The target is a polymer-forming cytoskeletal protein from Chloroflexota.

Target sequence: MFGREKTQKTTPVIPVAKIETIIGPNAHFQGDIQSDGGVRIDGIFEGSIDITGNLVIGEGAKLIAEVNANNISISGAIKGNISGNRVEILETGRVWGDLTINSLLLNEGAYLRGQTTMHGDIEPPLIEPPKPRPAAEPASATIVDVAPRPQADR

Starting binder sequence: GSKKVTYTLYIDIKDDDGDTYLSINLTSENNGDDYEDLLEIVESIKESAEGEDVKEMNYIIERHEEQ

Computed backbone of the complex, before any changes:
């Protein structure tokens, strides 16, 4: 109410590059990675990855990890729980574990075994009574009939 | 018992405001080239961070032997 309007400010210095952590194909590490930047893993890793940037799991990579990231690109093998915004499993990608994500893209040849839960911020319409869930939620490769929309019905 | 040498990489990189931007602890599980593999991780971070978008870079590689 007592508003100072925030004028648009152009910051003269905007960082362009993000820090990237790259674990090479010969590496075998155990530990924890926390980052505001991106991570690429091409080797063997066990532990946790908690980043706000993007995660790339390379074709030769083998992970046993809990993962939280923004966008996650998977060409290698990972076992564990994966939370994020968007997951893409490429043709060589192999995933064993549960996904909690907003968007999933499966390329031809991808392998996914586990439960996928998609949490959008959009509630379904309530014009019709909610239907009972007749079975487990569809597998991630099933056609999703709900497109996430900002459904701010007034 | 048998002695095992492991290497642990600690990285703590801060932005211009002094807030932590990257926090890593990684312990090697292999023998052989584990130290060199950690150095390559450090080099990848240095290359991406040397662009003036971080204020403080701090990293340590420690060698651990079981006594």
């Amino acid at each position: 109410m007592f508003g100072r309007e925030k004028t648009q400010k152009t910051t003269p210095v905007i960082p362009v590059a993000k820090i990237e952590t790259i674990i090479g194909p010969n590496a075998h590490f155990q530990g924890d990675i926390q980052s505001d930047g991106g991570v690429r893993i091409d080797g063997i890793f066990e532990g946790s990855i908690d980043i706000t940037g993007n995660l790339v799991i390379g074709e030769g990579a083998k992970l046993i990890a809990e993962v939280n990231a923004n966008n996650i690109s998977i060409s290698g093998a990972i076992k564990g729980n994966i939370s994020g915004n968007r997951v893409e499993i490429l043709e060589t990608g192999r995933v064993w574990g549960d996904l909690t994500i907003n968007s999933l893209l499966l390329n031809e040849g991808a392998y996914l075994r586990g439960q996928t839960t998609m949490h959008g911020d959009i509630e379904p319409p309530l014009i019709e009574p909610p239907k009972p869930r007749p079975a487990a939620e569809p597998a991630s490769a099933t056609i999703v009939d709900v497109a996430p929309r900002p459904q701010a019905d007034r | 018992g048998s002695k095992k040498v492991t290497y642990t990489l600690y990285i703590d990189i801060k932005d211009d405001d002094g807030d932590t931007y990257l926090s890593i602890n990684l312990t090697s599980e292999n023998n052989g080239d584990d130290y060199e593999d950690l150095l390559e991780i450090v080099e990848s971070i240095k290359e991406s961070a040397e662009g003036e978008d971080v204020k403080e870079m701090n990293y340590i590689i420690e060698r651990h032997e079981e006594q």

Every structure and every change in binding described here was predicted by computer, not measured in the lab.

The first variant combined I24V, N30Y, L38V and I45E, and in their presence predicted binding fell steeply. In the starting design, the binder's strand residue Ile24 and helix residue Ile45 both rested against the target's Thr21, and the binder's Leu38 lay on the target's Phe29. Asn30, in a binder loop, had no lasting contact. The variant could not be placed reliably on the target. A charged glutamate in place of the greasy Ile45 is a plausible culprit, but four simultaneous edits left the blame unsettled.

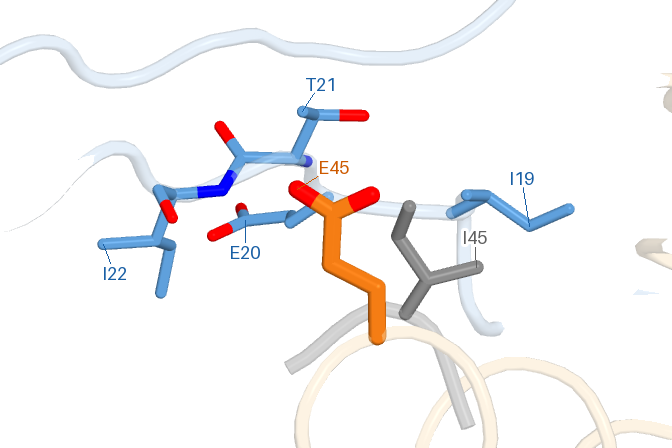
I45E laid onto the earlier pose near the target's Ile19 and Thr21, with the old side chain gray, the new one orange and target residues blue. Dashes in these pictures mark polar contacts in a single prediction; the text goes by what most predictions agree on, which may be fewer bonds.

The L38K variant showed poorer predicted binding than the starting design, which remained the running best. Leucine on the binder's helix had offered a nonpolar surface to the ring of the target's Phe29, and with lysine there, no dependable binding arrangement emerged. A long, positively charged side chain may have been awkward to accommodate beside that ring.

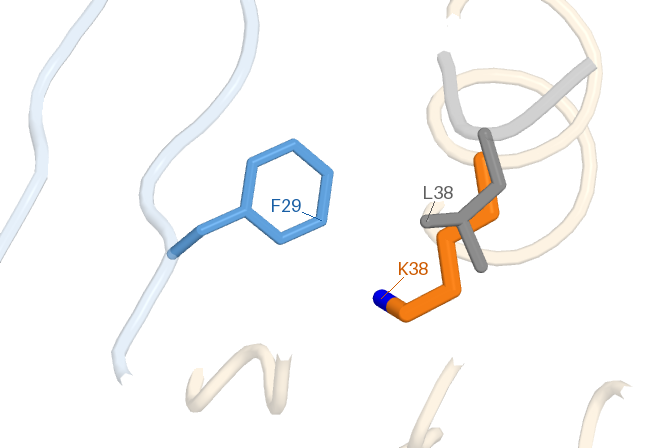
L38K beside the target's Phe29.

T27S was roughly neutral for predicted binding and was not kept. The binder's Thr27 formed a backbone-to-backbone hydrogen bond with the target's Gln30, and serine made the same one. Such bonds zip neighboring strands into a sheet without using the side chains, which probably explains why losing a methyl group mattered so little.

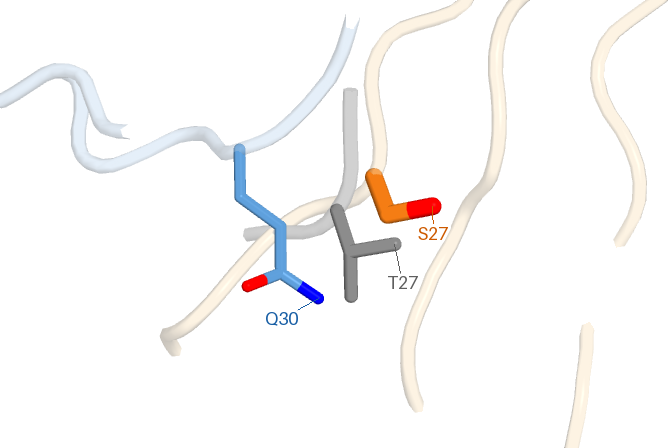
T27S next to the target's Gln30.

The way I read the prediction, L38Y with S48A was a heavy loss for binding. The binder's Ser48, further along the helix, had nestled against the target's Ile19 and Glu20 and hydrogen-bonded to the Glu20 backbone. Alanine lacks the hydroxyl for that bond, while tyrosine put a bulky ring where Leu38 had met the target's Phe29. Either edit could explain why the complex became uncertain.

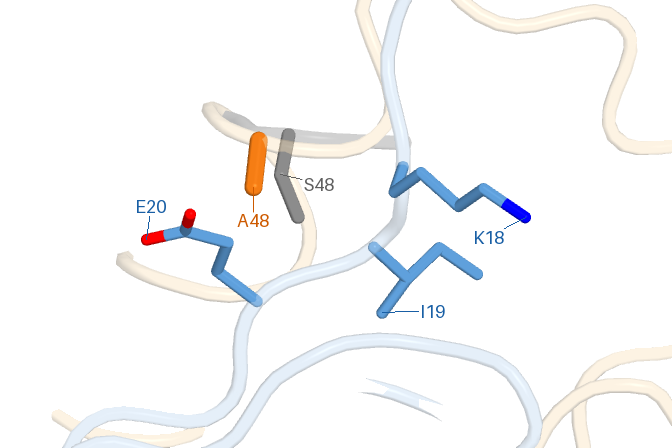
S48A overlaid on the earlier pose, with the target's Lys18, Ile19 and Glu20.

T20S, I24T, T27S and V54A were evaluated together, and the computed call was strongly unfavorable. On the binder, Thr20 had only grazed the target's Asp36, Ile24 had covered Thr21, and the loop residue Val54 had leaned on Ile19. No trustworthy placement was found for the variant. Since T27S had been harmless alone, suspicion fell on the other edits, particularly I24T and V54A, which both removed nonpolar surface from the interface.

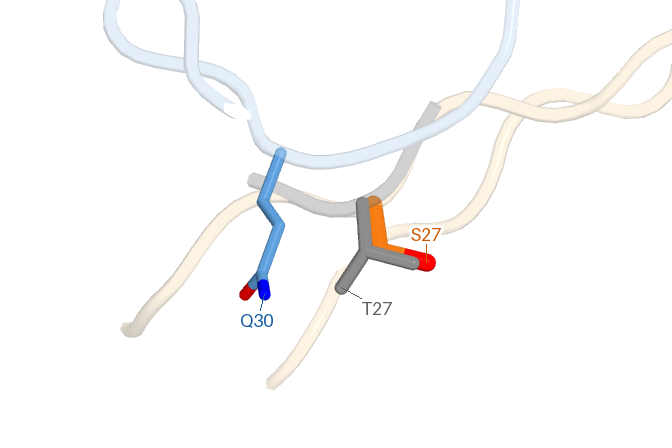
T27S superimposed on the earlier pose by the target's Gln30.

With S23D, N25T, L38H and V54L present, predicted binding was diminished. The binder's Ser23 and Asn25 had paired through their backbones with the target's Gln34 and Asp32, while Leu38 and Val54 had touched the target's Phe29 and Ile19. None of these contacts could be confirmed in the variant, whose position was unclear. Aspartate favors strands poorly and brought negative charge near an already acidic target strand, though its share of the loss is unknown.

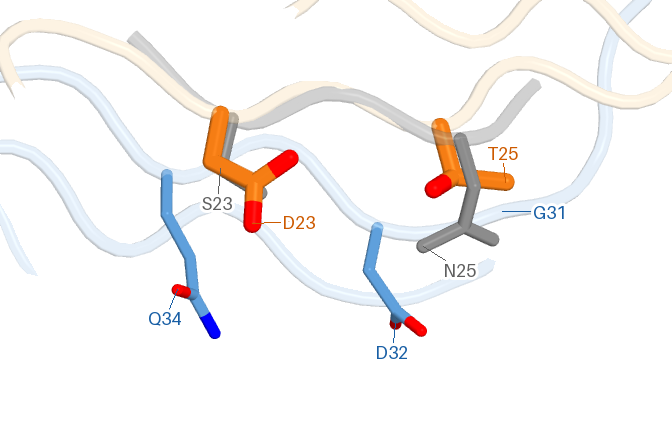
N25T and S23D mapped onto the earlier pose, opposite the target's Asp32 and Gln34.

The variant carrying N25L, S28F, L38W and S48K showed far poorer predicted binding. The binder's Ser28 and Leu38 had both bordered the target's Phe29, so two large rings now arrived around an existing one and may have crowded it. The edits also replaced Asn25, which had lain against the target's Asp32, and removed the Ser48 hydroxyl that had reached the backbone of the target's Glu20. No convincing complex formed in the model.

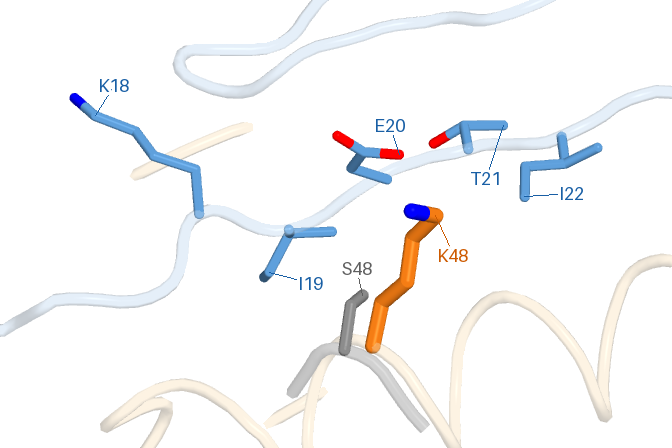
S48K set on the earlier pose alongside the target's Ile19 and Glu20.

I41S was highly unfavorable for predicted binding. From the binder's helix, Ile41 had reached both Ile23 and Phe29 of the target, completing a small hydrophobic cluster. With serine, the binder had no well-defined position. A short polar side chain would probably leave a gap in that cluster, and as a single edit this pointed directly to the importance of position 41.

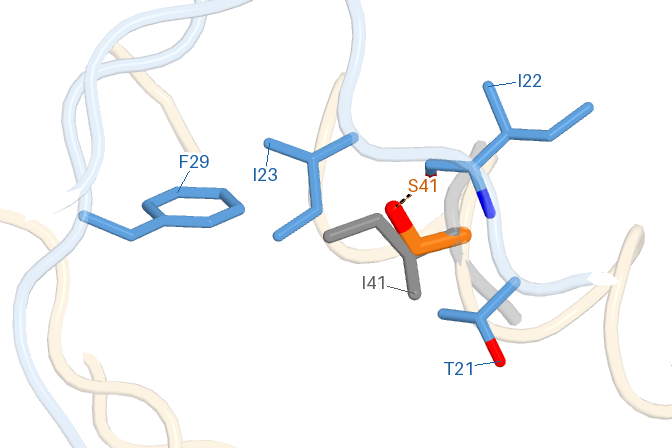
I41S facing the target's Ile23 and Phe29.

As I see it, I41Y was also a major loss for predicted binding. Tyrosine offered plenty of surface to replace the isoleucine's contacts with the target's Ile23 and Phe29, yet the docking was again unreliable. It is larger, flatter and tipped with a hydroxyl. Taken with the serine result, this suggested that the site needs an aliphatic side chain of about isoleucine's size and shape.

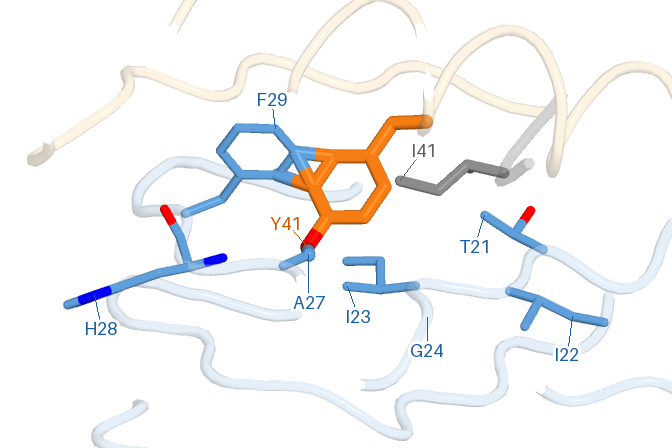
I41Y among the target's Ile23, Ala27 and Phe29.

L38S was assessed on its own, and the predicted effect on binding was favorable, making this variant the running best. Where the binder's leucine had pressed on the target's Phe29, serine only brushed it. Less contact does not by itself explain a gain. One reading is that this spot prefers a small polar residue, which would fit the losses seen with lysine and, less cleanly, with the combinations containing valine, tyrosine, histidine or tryptophan.

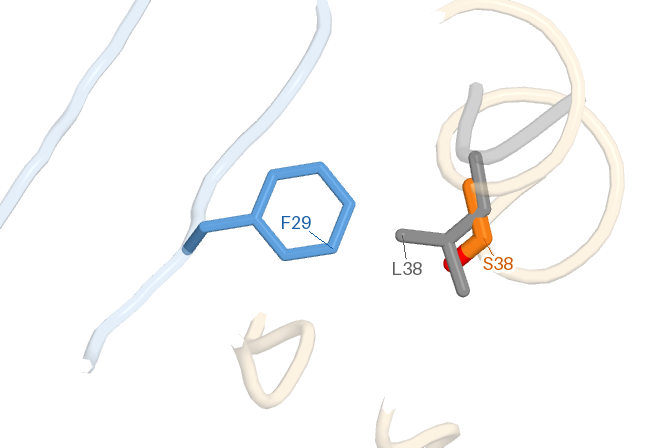
L38S near the target's Phe29.

In the presence of L22V and T27R, added to that design, modelled binding was enhanced, and both edits were carried forward. The binder's Val22 kept the leucine's contacts with the target's Ile19 and Ser35, and Arg27 kept the backbone bond to the target's Gln30. The binder shifted on the target, and its Asn30 came to rest against the target's His28. Valine's preference for strands may have helped, but the two edits were not separated.

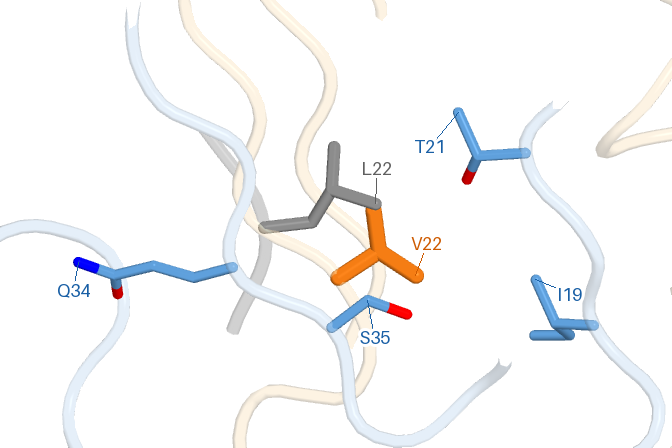
L22V with the target's Ile19 and Ser35.

The I13V and S48E variant showed weaker predicted binding than the running best. Position 13, on the binder's first strand, skimmed the target's Ile19 both before and after. At binder position 48, glutamate still touched Ile19 but lost the contact with the target's Glu20 and the hydrogen bond to its backbone. That lost bond, perhaps along with repulsion between two glutamates, made S48E the likelier cause.

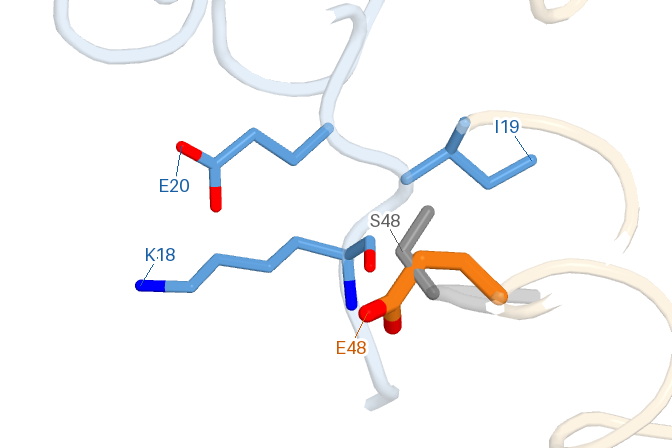
S48E beside the target's Ile19 and Glu20.

Together, Y21I, S23R, R27I and D53K were favorable for predicted binding, and the variant became the running best. The binder's Ile21 kept the tyrosine's contacts with the target's Ile19 and Asp36, including the backbone bond to Asp36. Arg23 and Ile27 preserved the backbone pairing with the target's Gln34 and Gln30, while position 53 still had no consistent partner. The new contact came from an unedited binder residue, Glu52, which hydrogen-bonded to the backbone of the target's Lys18. Strand-favoring isoleucines and added positive charge could both suit this acidic edge, but no single edit earned the credit.

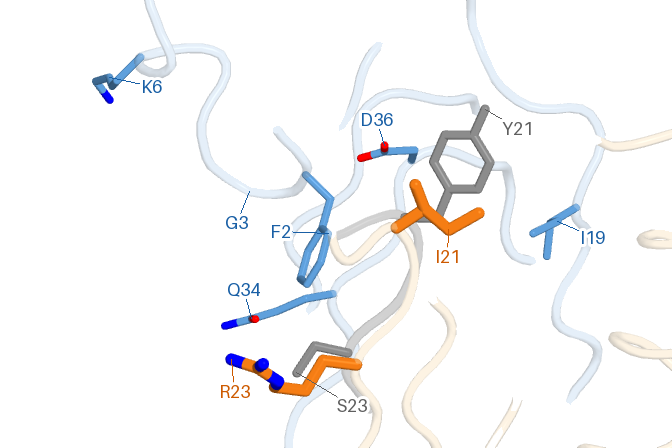
Y21I and S23R with the target's Ile19, Gln34 and Asp36.

To my eye, the prediction made T20L, S28A, I45G and E52Q a severe loss for binding. In the running best, the binder's Ile45 lay across the target's Ile19 and Thr21, Glu52 held the target's Lys18, Ser28 adjoined Phe29, and Thr20 scarcely reached Asp36. The variant found no credible position. Glycine removes the side chain altogether and tends to loosen helices, so I45G was a reasonable, though unproven, suspect.

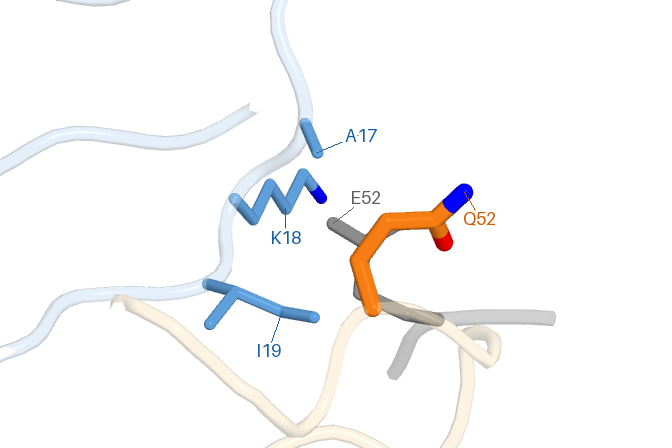
E52Q laid over the earlier pose near the target's Lys18.

N25P, L26K, I27L and E29D were evaluated as a set, and the predicted verdict was sharply unfavorable. All lay in the binder segment that paired with the target, where positions 25, 27 and 29 had made backbone bonds to the target's Asp32, Gln30 and His28. Proline has no amide hydrogen to donate and disrupts strands. Lysine brought charge to where Leu26 had fitted against the target's Phe29, Gly31 and Phe45. Either could account for the lack of a believable complex.

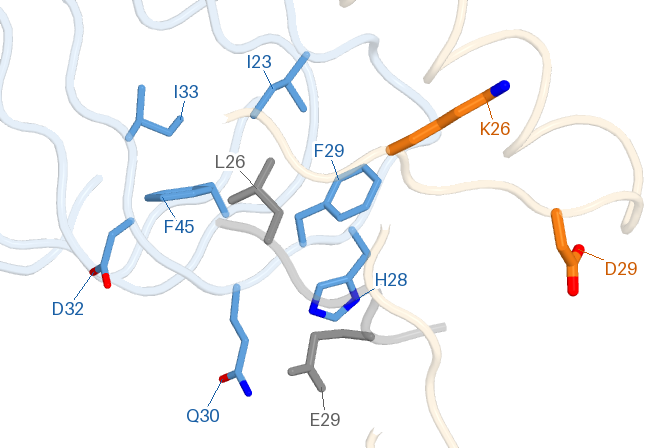
L26K and E29D placed on the earlier pose, with the target's His28, Phe29, Gln30 and Phe45.

With S44N, predicted binding improved, and this variant took over as the running best. Ser44 on the binder's helix had hydrogen-bonded to the backbone of the target's Glu20 and Ile22. Asparagine gave up both bonds but stayed against Ile22, and the binder settled into a shifted position. The contacts do not explain the gain, although the shift may have improved the fit elsewhere.

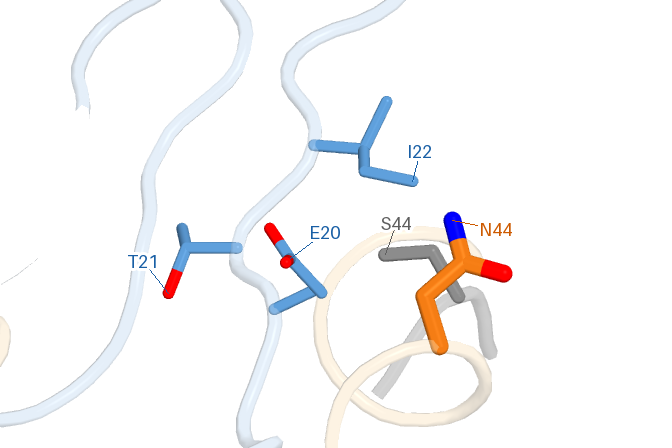
S44N next to the target's Glu20, Thr21 and Ile22.

The variant with R23H, L26T, S28N and I45F showed much poorer predicted binding, and its placement was doubtful. Threonine shrank the binder's Leu26, which had touched the target's Phe29 and Phe45, while phenylalanine enlarged Ile45 over the target's Ile19 and Thr21. Two hydrophobic contacts may thus have been spoiled at once. The edits to Arg23, paired with the target's Gln34, and Ser28, beside Phe29, could also have contributed.

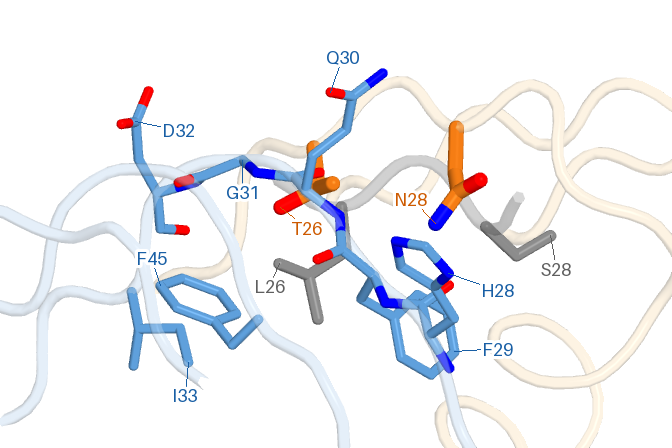
L26T and S28N shown on the earlier pose, near the target's Phe29, Gly31 and Phe45.

D19E, D37V, S48K and E52L were jointly very unfavorable for predicted binding. The binder's Asp19 had no regular partner, but its Asp37 had sat against the target's Ala27 and Phe29. Ser48 and Glu52 had hydrogen-bonded to the target's backbone at Glu20 and Lys18. Replacing both of those polar anchors may be why the binder could no longer be located with any certainty.

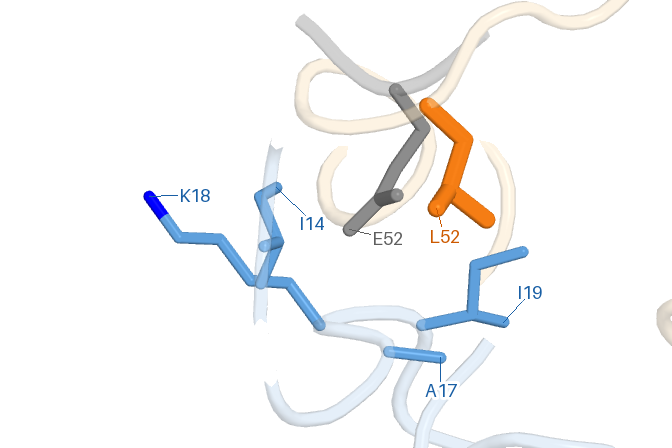
E52L overlaid on the earlier pose by the target's Lys18 and Ile19.

The best design overall was the S44N variant, which differed from the start by Y21I, L22V, S23R, T27I, L38S, S44N and D53K. It was predicted to bind far better than the starting design, with a confidently modelled interface.

Final binder sequence: GSKKVTYTLYIDIKDDDGDTIVRINLISENNGDDYEDSLEIVENIKESAEGEKVKEMNYIIERHEEQ

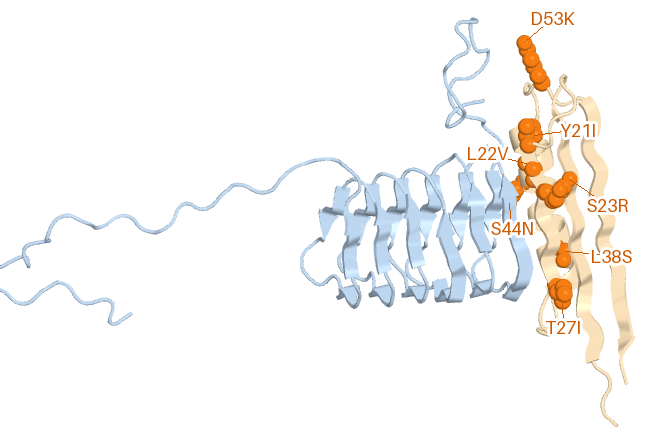
The final complex, with the target pale blue, the binder pale orange and the side chains that differ from the start as orange spheres.

For this target, the predictions favored a binder strand that pairs backbone to backbone with the target's edge from His28 to Asp36, using binder positions 21, 23, 25, 27 and 29. Side chains at 21, 23 and 27 could vary, with isoleucine, arginine and isoleucine in the best design, but proline in this strand is best avoided.

The predictions also favored medium-sized aliphatic side chains on the binder: Val22 and Ile45 against the target's Ile19, Ile24 and Ile45 against Thr21, and Leu26 and Ile41 against Phe29. The evidence was clearest for Ile41, which tolerated neither serine nor tyrosine, while support for the others came from combined edits. Around that core, the models preferred polar binder residues, with a small serine at 38, asparagine at 44, and Ser48 and Glu52 bonding to the target's backbone. They argued against long or bulky residues at 38, against losing the Ser48 hydroxyl, and against charging, hollowing out or overfilling the hydrophobic contacts.